Designing an antibody against a bacterial transcriptional regulator

The target is the C-terminal part of a bacterial transcriptional regulatory protein. The site combines a helix with nearby strands and loops. Nothing here is measured in a lab: every structure and outcome is a computer prediction.

Target sequence: MAPPSLSVFSCDYLTVDYEKRQVLVDGNEVHLTPMEYKLLLLMIANKGKVLTHNYIVKEVWGYSETGDTKTIRVFMANLRRKIEKNIAKPRFILTEIGVGYRFVDE

Starting antibody Fv: VH: EVQLQQSGAELVKPGASVKLSCTASGFLLTDFETHWVKQRPEKGLEWIGRIDAYEGDIKYDPKFQDKATITADTSSNTAYLQLSSLTSEDTAVYYCAGDLLNNFDYWGQGTTLTVSS VL: DIQMTQSPASLSASVGETVTITCRASGNVGNSVAWYQQKQGKSPQLLVYNGNNLADGVPSRFSGSGSGTQYSLKINSLQPEDFGSYYCQHNSDEDTTFGGGTKLEIK

The predicted pose of the binder on its target:
Amino acid sequence: MAPPSLSVFSCDYLTVDYEKRQVLVDGNEVHLTPMEYKLLLLMIANKGKVLTHNYIVKEVWGYSETGDTKTIRVFMANLRRKIEKNIAKPRFILTEIGVGYRFVDE
Amino acid sequence: EVQLQQSGAELVKPGASVKLSCTASGFLLTDFETHWVKQRPEKGLEWIGRIDAYEGDIKYDPKFQDKATITADTSSNTAYLQLSSLTSEDTAVYYCAGDLLNNFDYWGQGTTLTVSS
Amino acid sequence: DIQMTQSPASLSASVGETVTITCRASGNVGNSVAWYQQKQGKSPQLLVYNGNNLADGVPSRFSGSGSGTQYSLKINSLQPEDFGSYYCQHNSDEDTTFGGGTKLEIK
């Protein structure tokens, strides 16, 4: 039987229940806006891969960017504040300076 | 909550150099642009320059290009302003400010620099 | 390079009055204009961004307006806590410039 739970992602202290649209940090529910949730799911679906800001904007907002990274950086910072225990040393969402972002599940 | 915490007051001699720091909390330094602003006693605000630690881009006002060096250390979440060849005209309060979406949304508390012969 | 010419340099007014501070840009700044308040001995604080949007927590007696090269900050029904210095600013990827400031004093 293929074992990965198609309904739940779990890594360390982070749990995402896709059927309930519920995000838990250390078992405590955390509220994400619709866009923050969509961003988190995109990151998890591409774990280990570096995603550029243009790719993220296209996948999450559905339009092309012309090089402006500021909006994505704000959304990423807000997402980190909700799911990271230590903003200065992120566990899940790593910045690849000048390139984009990568989700780590190790 | 986002905060910018600046280093303490400095008293230095003319001709010396000084390095001021600005440590971010609540956001990573790579999430916003860090600006430096000078304010002499009873004077207005003067923009010195900025660093985008994500893009690796640094810009200076031409007046400060030979005076100021802006750097960042992403591992310590700290931006720096180095001022060289200090004179009495460098006596001022120096602010760092965080620029998220083309506005200075967050300001450090300021660092007072006194250059006294 | 954009220059921001702010006027008046100083202004005296009484509590309850309405005042207007203006800022003229040397070229079209596309509503990339912000206003900051600085109280004595404190850091500046953002009041208005993009010409006419109030920052979070700023009372509705403050308003920004303008387009092209001319921008204004209006303060209705002045309160004791509104006295201090005010600065306009243009900020874009290419240019960052403050106005000369306006000191607002109690009459």

Numbering runs sequentially along each chain, without an antibody numbering scheme. Binder residues are marked heavy or light. Each step modifies the current lead, which at first is the starting design.

Swapping heavy alanine 53 to isoleucine and heavy tyrosine 54 to phenylalanine is predicted to leave an about equally good binder. In CDR-H2, either side chain at heavy 53 only grazes target Ile97. Heavy Phe54 loses the hydrogen bond to the backbone of target Gly100, but still packs against target Arg73 and Thr95 and keeps the backbone bond to target Gly98. The hydroxyl seems dispensable here. Neither swap is kept.

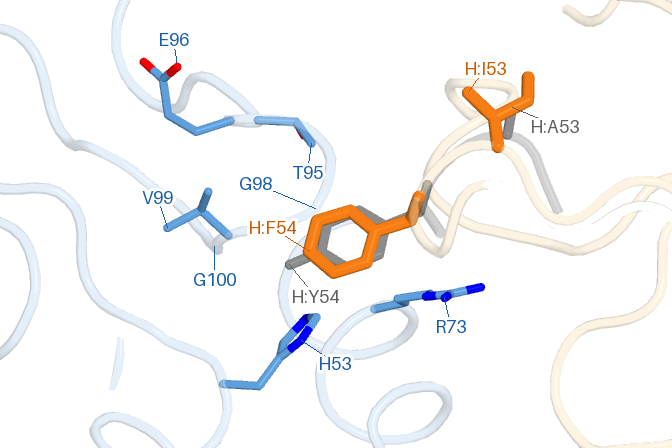
Heavy tyrosine 54 to phenylalanine and alanine 53 to isoleucine, with old side chains gray, new ones orange, and target residues including Arg73, Thr95 and Gly100 blue. Throughout, dashed lines are the polar contacts of just the one model drawn; the text counts only contacts that most of the models share.

Heavy aspartate 31 to tryptophan is a probable impairment, and a large one. In CDR-H1, the aspartate rests on target Ala77 and forms a salt bridge with target Arg80. The variant cannot be placed reliably on the target, so lost charge and added bulk are only plausible causes.

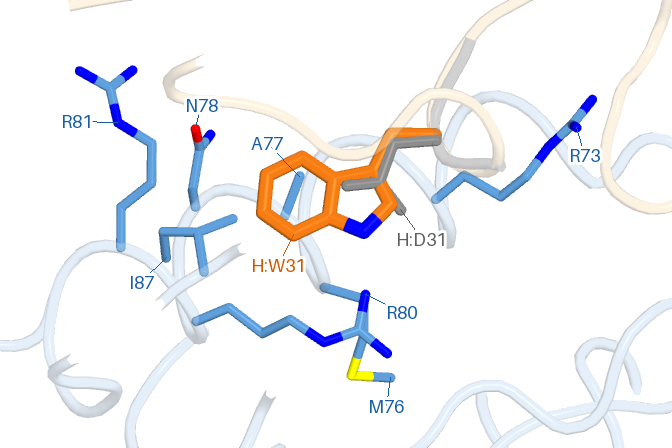
Heavy aspartate 31 to tryptophan, overlaid on the earlier pose beside target Ala77, Arg80 and Arg81.

I'd call heavy tyrosine 54 to arginine with heavy leucine 101 to aspartate a big loser for predicted binding. The tyrosine lies against target Arg73, and the CDR-H3 leucine covers target Lys70 and Val74. No dependable pose emerges. Placing arginine beside arginine could be costly, as could pressing a carboxylate against valine.

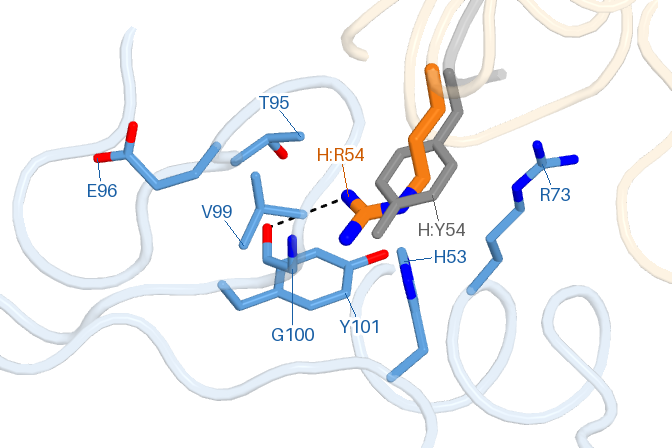
Heavy tyrosine 54 to arginine, near target Arg73, Thr95 and Gly100.

Heavy aspartate 31 to asparagine is computed to be very unfavorable for binding, and its contacts are uncertain. Asparagine is nearly the same size as aspartate but neutral, which suggests that the charge facing target Arg80 matters.

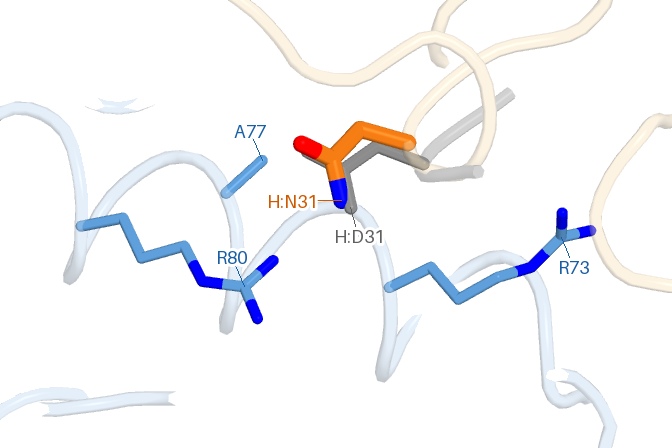
Heavy aspartate 31 to asparagine, with target Arg73, Ala77 and Arg80.

If you change heavy glutamate 33 to tyrosine and light asparagine 31 to lysine, predicted binding drops sharply. The glutamate forms a salt bridge with target Lys70, while the asparagine has no stable contact. Without a trustworthy structure of the variant, we cannot separate the effects of the missing acid, the bulky ring and the added positive charge.

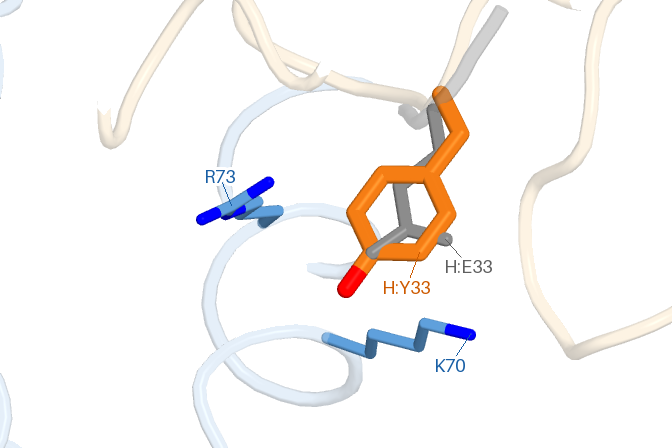
Heavy glutamate 33 to tyrosine, beside target Lys70 and Arg73.

After swapping heavy phenylalanine 27 to glycine and heavy leucine 101 to serine, predicted affinity decreases relative to the current lead. The phenylalanine leans on target Ala77 and Arg81, the leucine on target Lys70 and Val74. The new pose is uncertain, but both swaps remove nonpolar surface that presumably helps cover the helix.

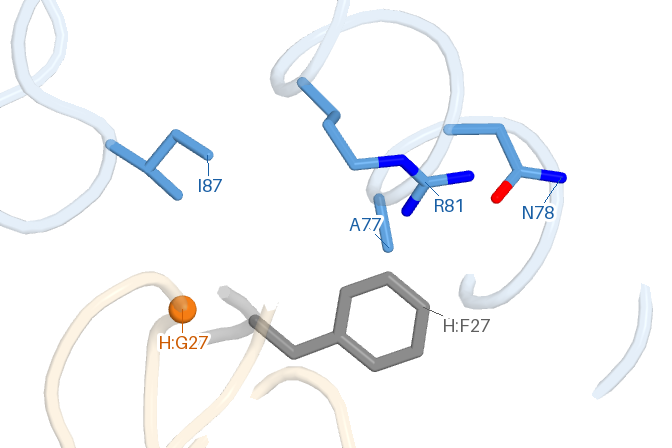
Heavy phenylalanine 27 to glycine, near target Ala77, Arg81 and Ile87.

Swapping heavy leucine 100 to methionine and heavy leucine 101 to glutamine is expected to leave binding about as strong. Both new residues still touch target Val74, although heavy 101 no longer packs against target Lys70. Their flexible carbon chains can apparently stand in for leucine. The current lead stays.

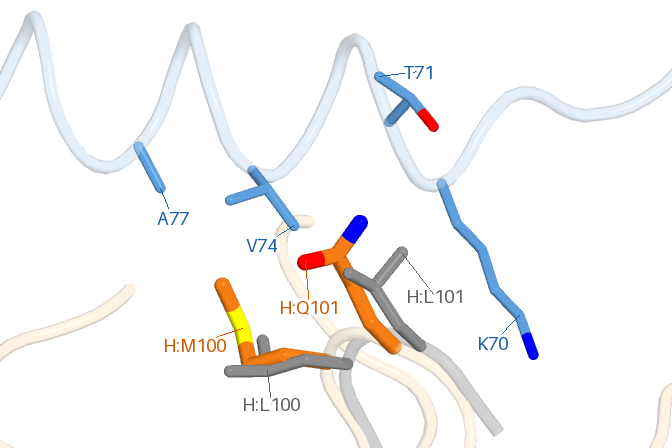
Heavy leucine 100 to methionine and leucine 101 to glutamine, with target Lys70 and Val74.

Heavy glycine 26 to tyrosine with heavy leucine 101 to tyrosine is a probable impairment. The glycine just brushes target Arg81 and Ile87, while the leucine sits against the helix. Either ring might crowd its surroundings, but there is no reliable pose to check.

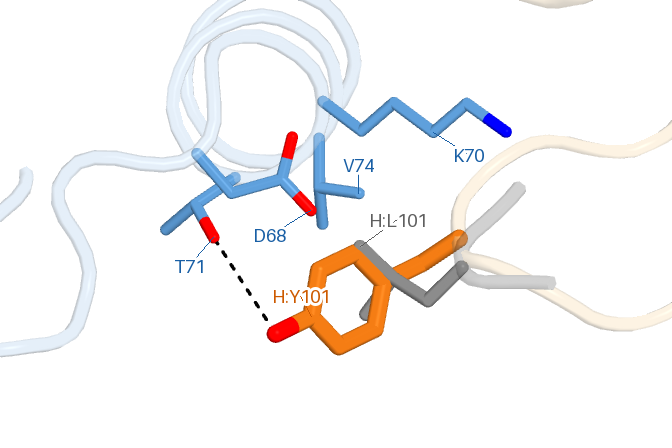
Heavy leucine 101 to tyrosine, near target Lys70, Thr71 and Val74.

I'd call heavy leucine 29 to isoleucine neutral for predicted binding. Neither residue makes lasting contact with the target, so a conservative swap here plausibly changes little. The starting design is still the current lead.

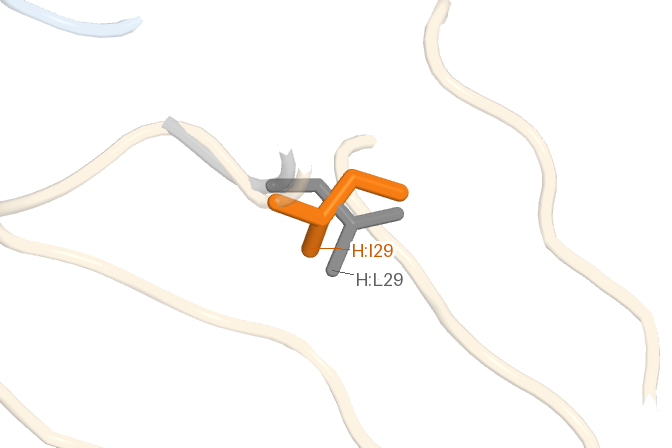
Heavy leucine 29 to isoleucine, with no target residue close enough to draw.

Heavy phenylalanine 27 to glycine with heavy tyrosine 54 to isoleucine is modelled as very unfavorable for binding. This removes one ring from target Ala77 and Arg81 and another from target Arg73, Thr95, Ile97 and Gly98. The variant has no convincing placement. Branched isoleucine may be a poor substitute for a flat ring, though its effect is not isolated.

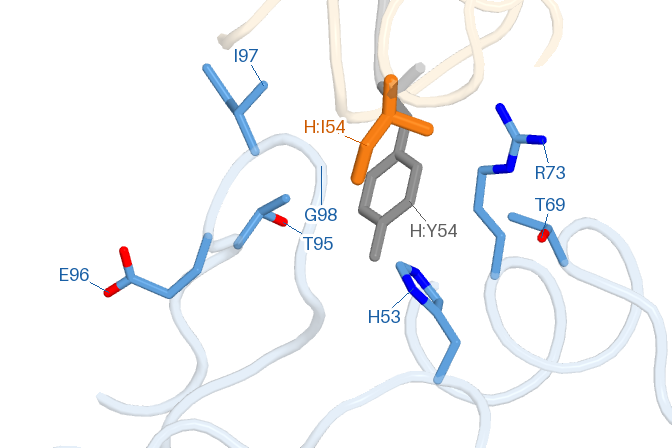
Heavy tyrosine 54 to isoleucine, among target Arg73, Thr95, Ile97 and Gly98.

If you change heavy glutamate 33 to proline, predicted binding goes up. The packing and salt bridge with target Lys70 disappear, and proline only skims target Lys70 and Arg73, so contacts do not explain the gain. Proline restricts the backbone and may hold CDR-H1 in a useful shape. This salt bridge is evidently expendable, and heavy Pro33 joins the current lead.

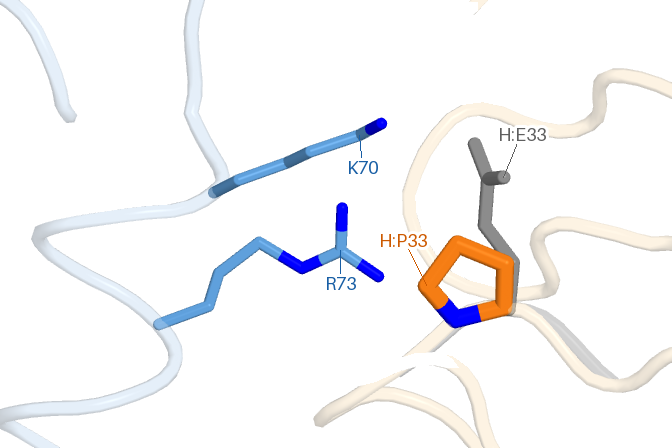
Heavy glutamate 33 to proline, beside target Lys70 and Arg73.

With light serine 32 to lysine, predicted affinity stays near that of the current lead. This CDR-L1 position has no consistent target contact before or after, and the swap is left behind.

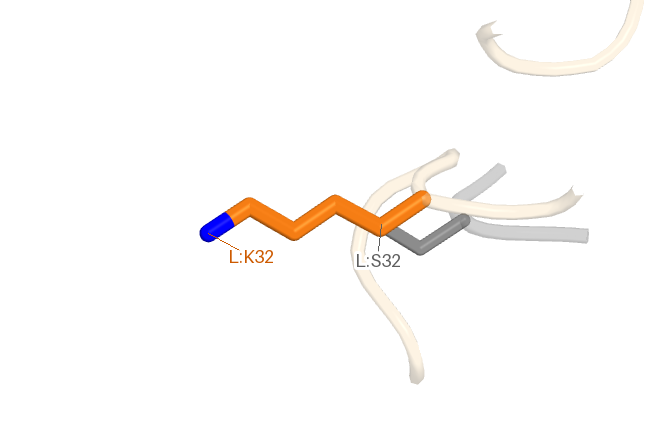
Light serine 32 to lysine, with no target residue near enough to show.

Swapping heavy aspartate 31 to glutamate is predicted to leave a weaker binder. Both the packing against target Ala77 and the salt bridge with target Arg80 survive, so the contacts offer no explanation. Together with the tryptophan and asparagine results, this suggests a need for both negative charge and short reach. Aspartate stays.

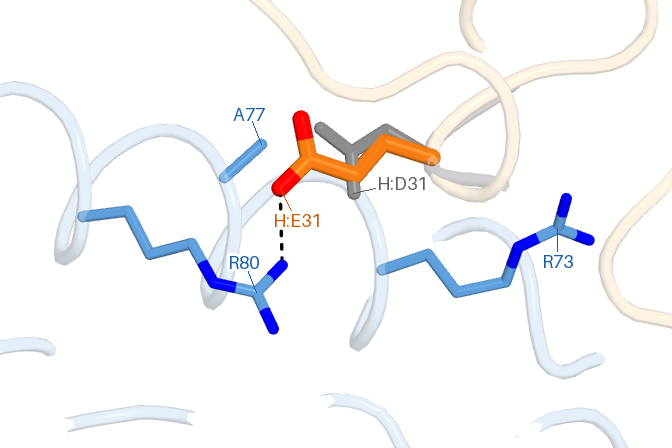
Heavy aspartate 31 to glutamate, with target Arg73, Ala77 and Arg80.

Heavy phenylalanine 32 to tyrosine with heavy leucine 100 to arginine is a probable improvement. Where phenylalanine scarcely reaches target Arg73, tyrosine packs against target Val74 and Ala77 and hydrogen bonds to target Arg81. Heavy 100 only grazes target Val74 in either design. Elsewhere, the heavy Gly26 backbone gains a hydrogen bond to target Arg81, and heavy Tyr54 gains packing and a hydrogen bond with target His53. A ring with a polar tip seems well suited to this mixed surface, but neither swap is tested alone. Both carry forward.

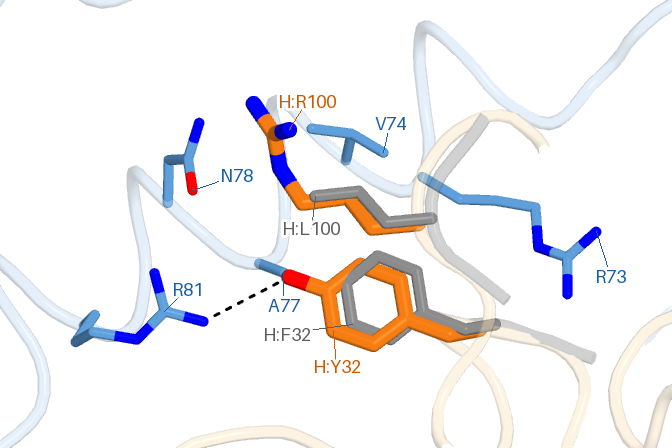
Heavy phenylalanine 32 to tyrosine and leucine 100 to arginine, with target Val74, Ala77 and Arg81.

I'd call heavy alanine 53 to valine with light glycine 51 to alanine neutral for modelled binding. The valine remains at the fringe of target Ile97, and light 51, in CDR-L2, still makes no regular contact. Neither is kept.

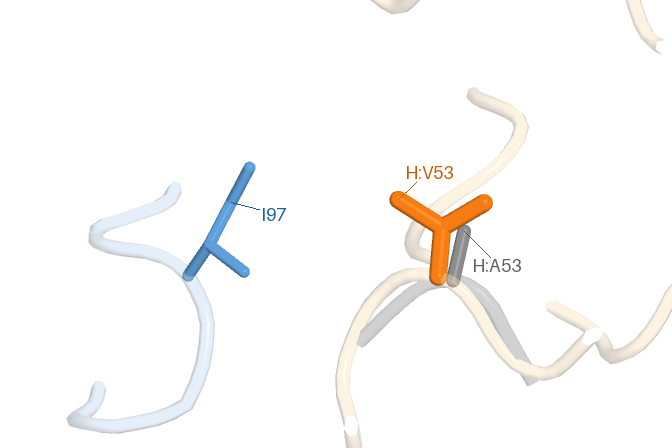
Heavy alanine 53 to valine, beside target Ile97.

Heavy leucine 29 to valine with heavy glycine 56 to arginine is predicted to be favorable for binding. Heavy 29 still has no lasting contact, but heavy Arg56 reaches target Ile97, which glycine does not, perhaps using the nonpolar stem of its side chain. Heavy Asp31 gains a backbone hydrogen bond to target Arg73, while heavy Tyr54 loses its contacts with target His53. The benefit could come from the new packing, a shift in CDR-H1, or both. The pair enters the current lead.

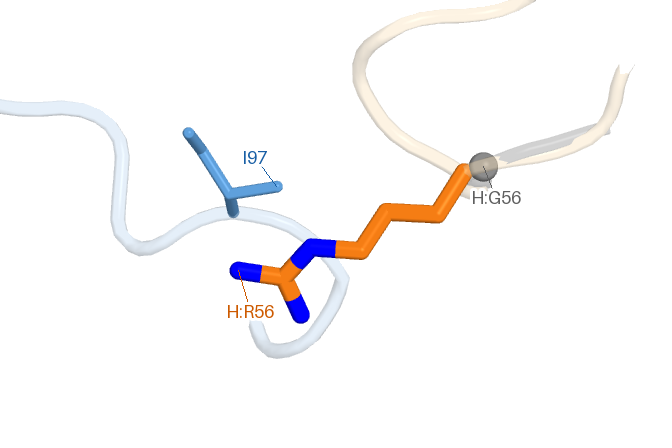
Heavy glycine 56 to arginine, beside target Ile97.

If you change heavy tyrosine 32 to proline and heavy arginine 100 to methionine, expected binding goes down. Proline gives up the contacts with target Val74, Ala77 and Arg81 and merely brushes target Arg73. Heavy 100 remains marginal at target Val74, so the missing tyrosine is the likelier cause. The current lead stands.

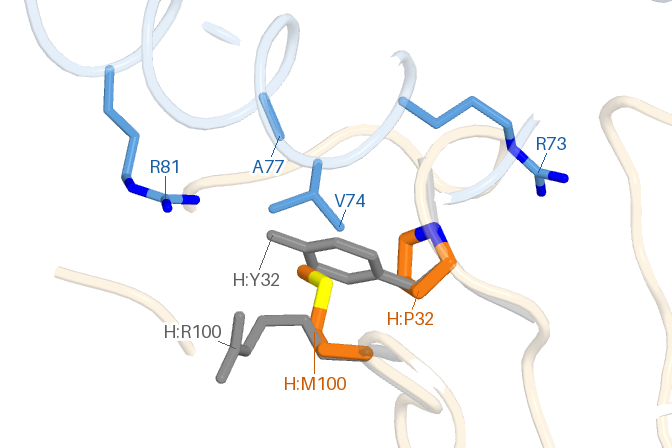
Heavy tyrosine 32 to proline and arginine 100 to methionine, with target Arg73, Val74, Ala77 and Arg81.

Following heavy aspartate 31 to tryptophan and light aspartate 93 to asparagine, predicted affinity falls far below that of the current lead. Tryptophan spreads over target Ala77, Arg80, Arg81 and Ile87 but loses the salt bridge, and heavy Leu28 loses its packing against target Arg80 and Ala88. In CDR-L3, light 93 trades its salt bridge with target Lys70 for a hydrogen bond, although heavy Asp99 now pairs with that lysine. The added contacts apparently cannot replace the original charge pairs. Both swaps are dropped.

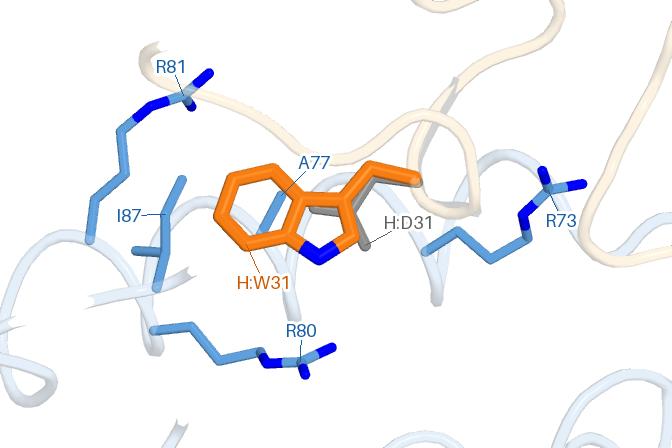
Heavy aspartate 31 to tryptophan, among target Ala77, Arg80, Arg81 and Ile87.

The best design overall carries five heavy chain swaps: leucine 29 to valine, phenylalanine 32 to tyrosine, glutamate 33 to proline, glycine 56 to arginine and leucine 100 to arginine. It is predicted to bind far better than the start, and its interface is modelled with confidence.

Final sequence: VH: EVQLQQSGAELVKPGASVKLSCTASGFLVTDYPTHWVKQRPEKGLEWIGRIDAYERDIKYDPKFQDKATITADTSSNTAYLQLSSLTSEDTAVYYCAGDRLNNFDYWGQGTTLTVSS VL: DIQMTQSPASLSASVGETVTITCRASGNVGNSVAWYQQKQGKSPQLLVYNGNNLADGVPSRFSGSGSGTQYSLKINSLQPEDFGSYYCQHNSDEDTTFGGGTKLEIK

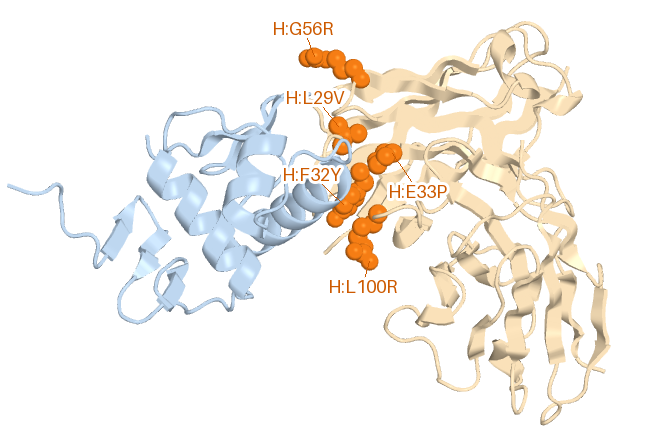
The whole final complex, with the target pale blue, the binder pale orange and side chains that differ from the start as orange spheres.

The predictions favor a binder that meets this target's basic helix with well placed acids: heavy Asp31 at target Arg80, heavy Asp52 at target Arg73 and light Asp93 at target Lys70. The evidence is strongest for heavy Asp31, while the other two rest mainly on modelled contacts. Aromatic rings supply much of the packing, with heavy Tyr32 lying along the helix and bonding to target Arg81, and tyrosine or phenylalanine at heavy 54 against target Arg73, Thr95 and Gly98.

Around this core, the predictions favor proline at heavy 33 and, together with heavy Val29, an arginine at heavy 56 that reaches target Ile97. Heavy Leu28 covers target Ile87, and leucine or glutamine at heavy 101 covers target Val74. Avoid replacing heavy Asp31, even with glutamate. On the less certain evidence of paired swaps, also avoid removing the rings at heavy 32 and 54, or putting aspartate, serine or tyrosine at heavy 101.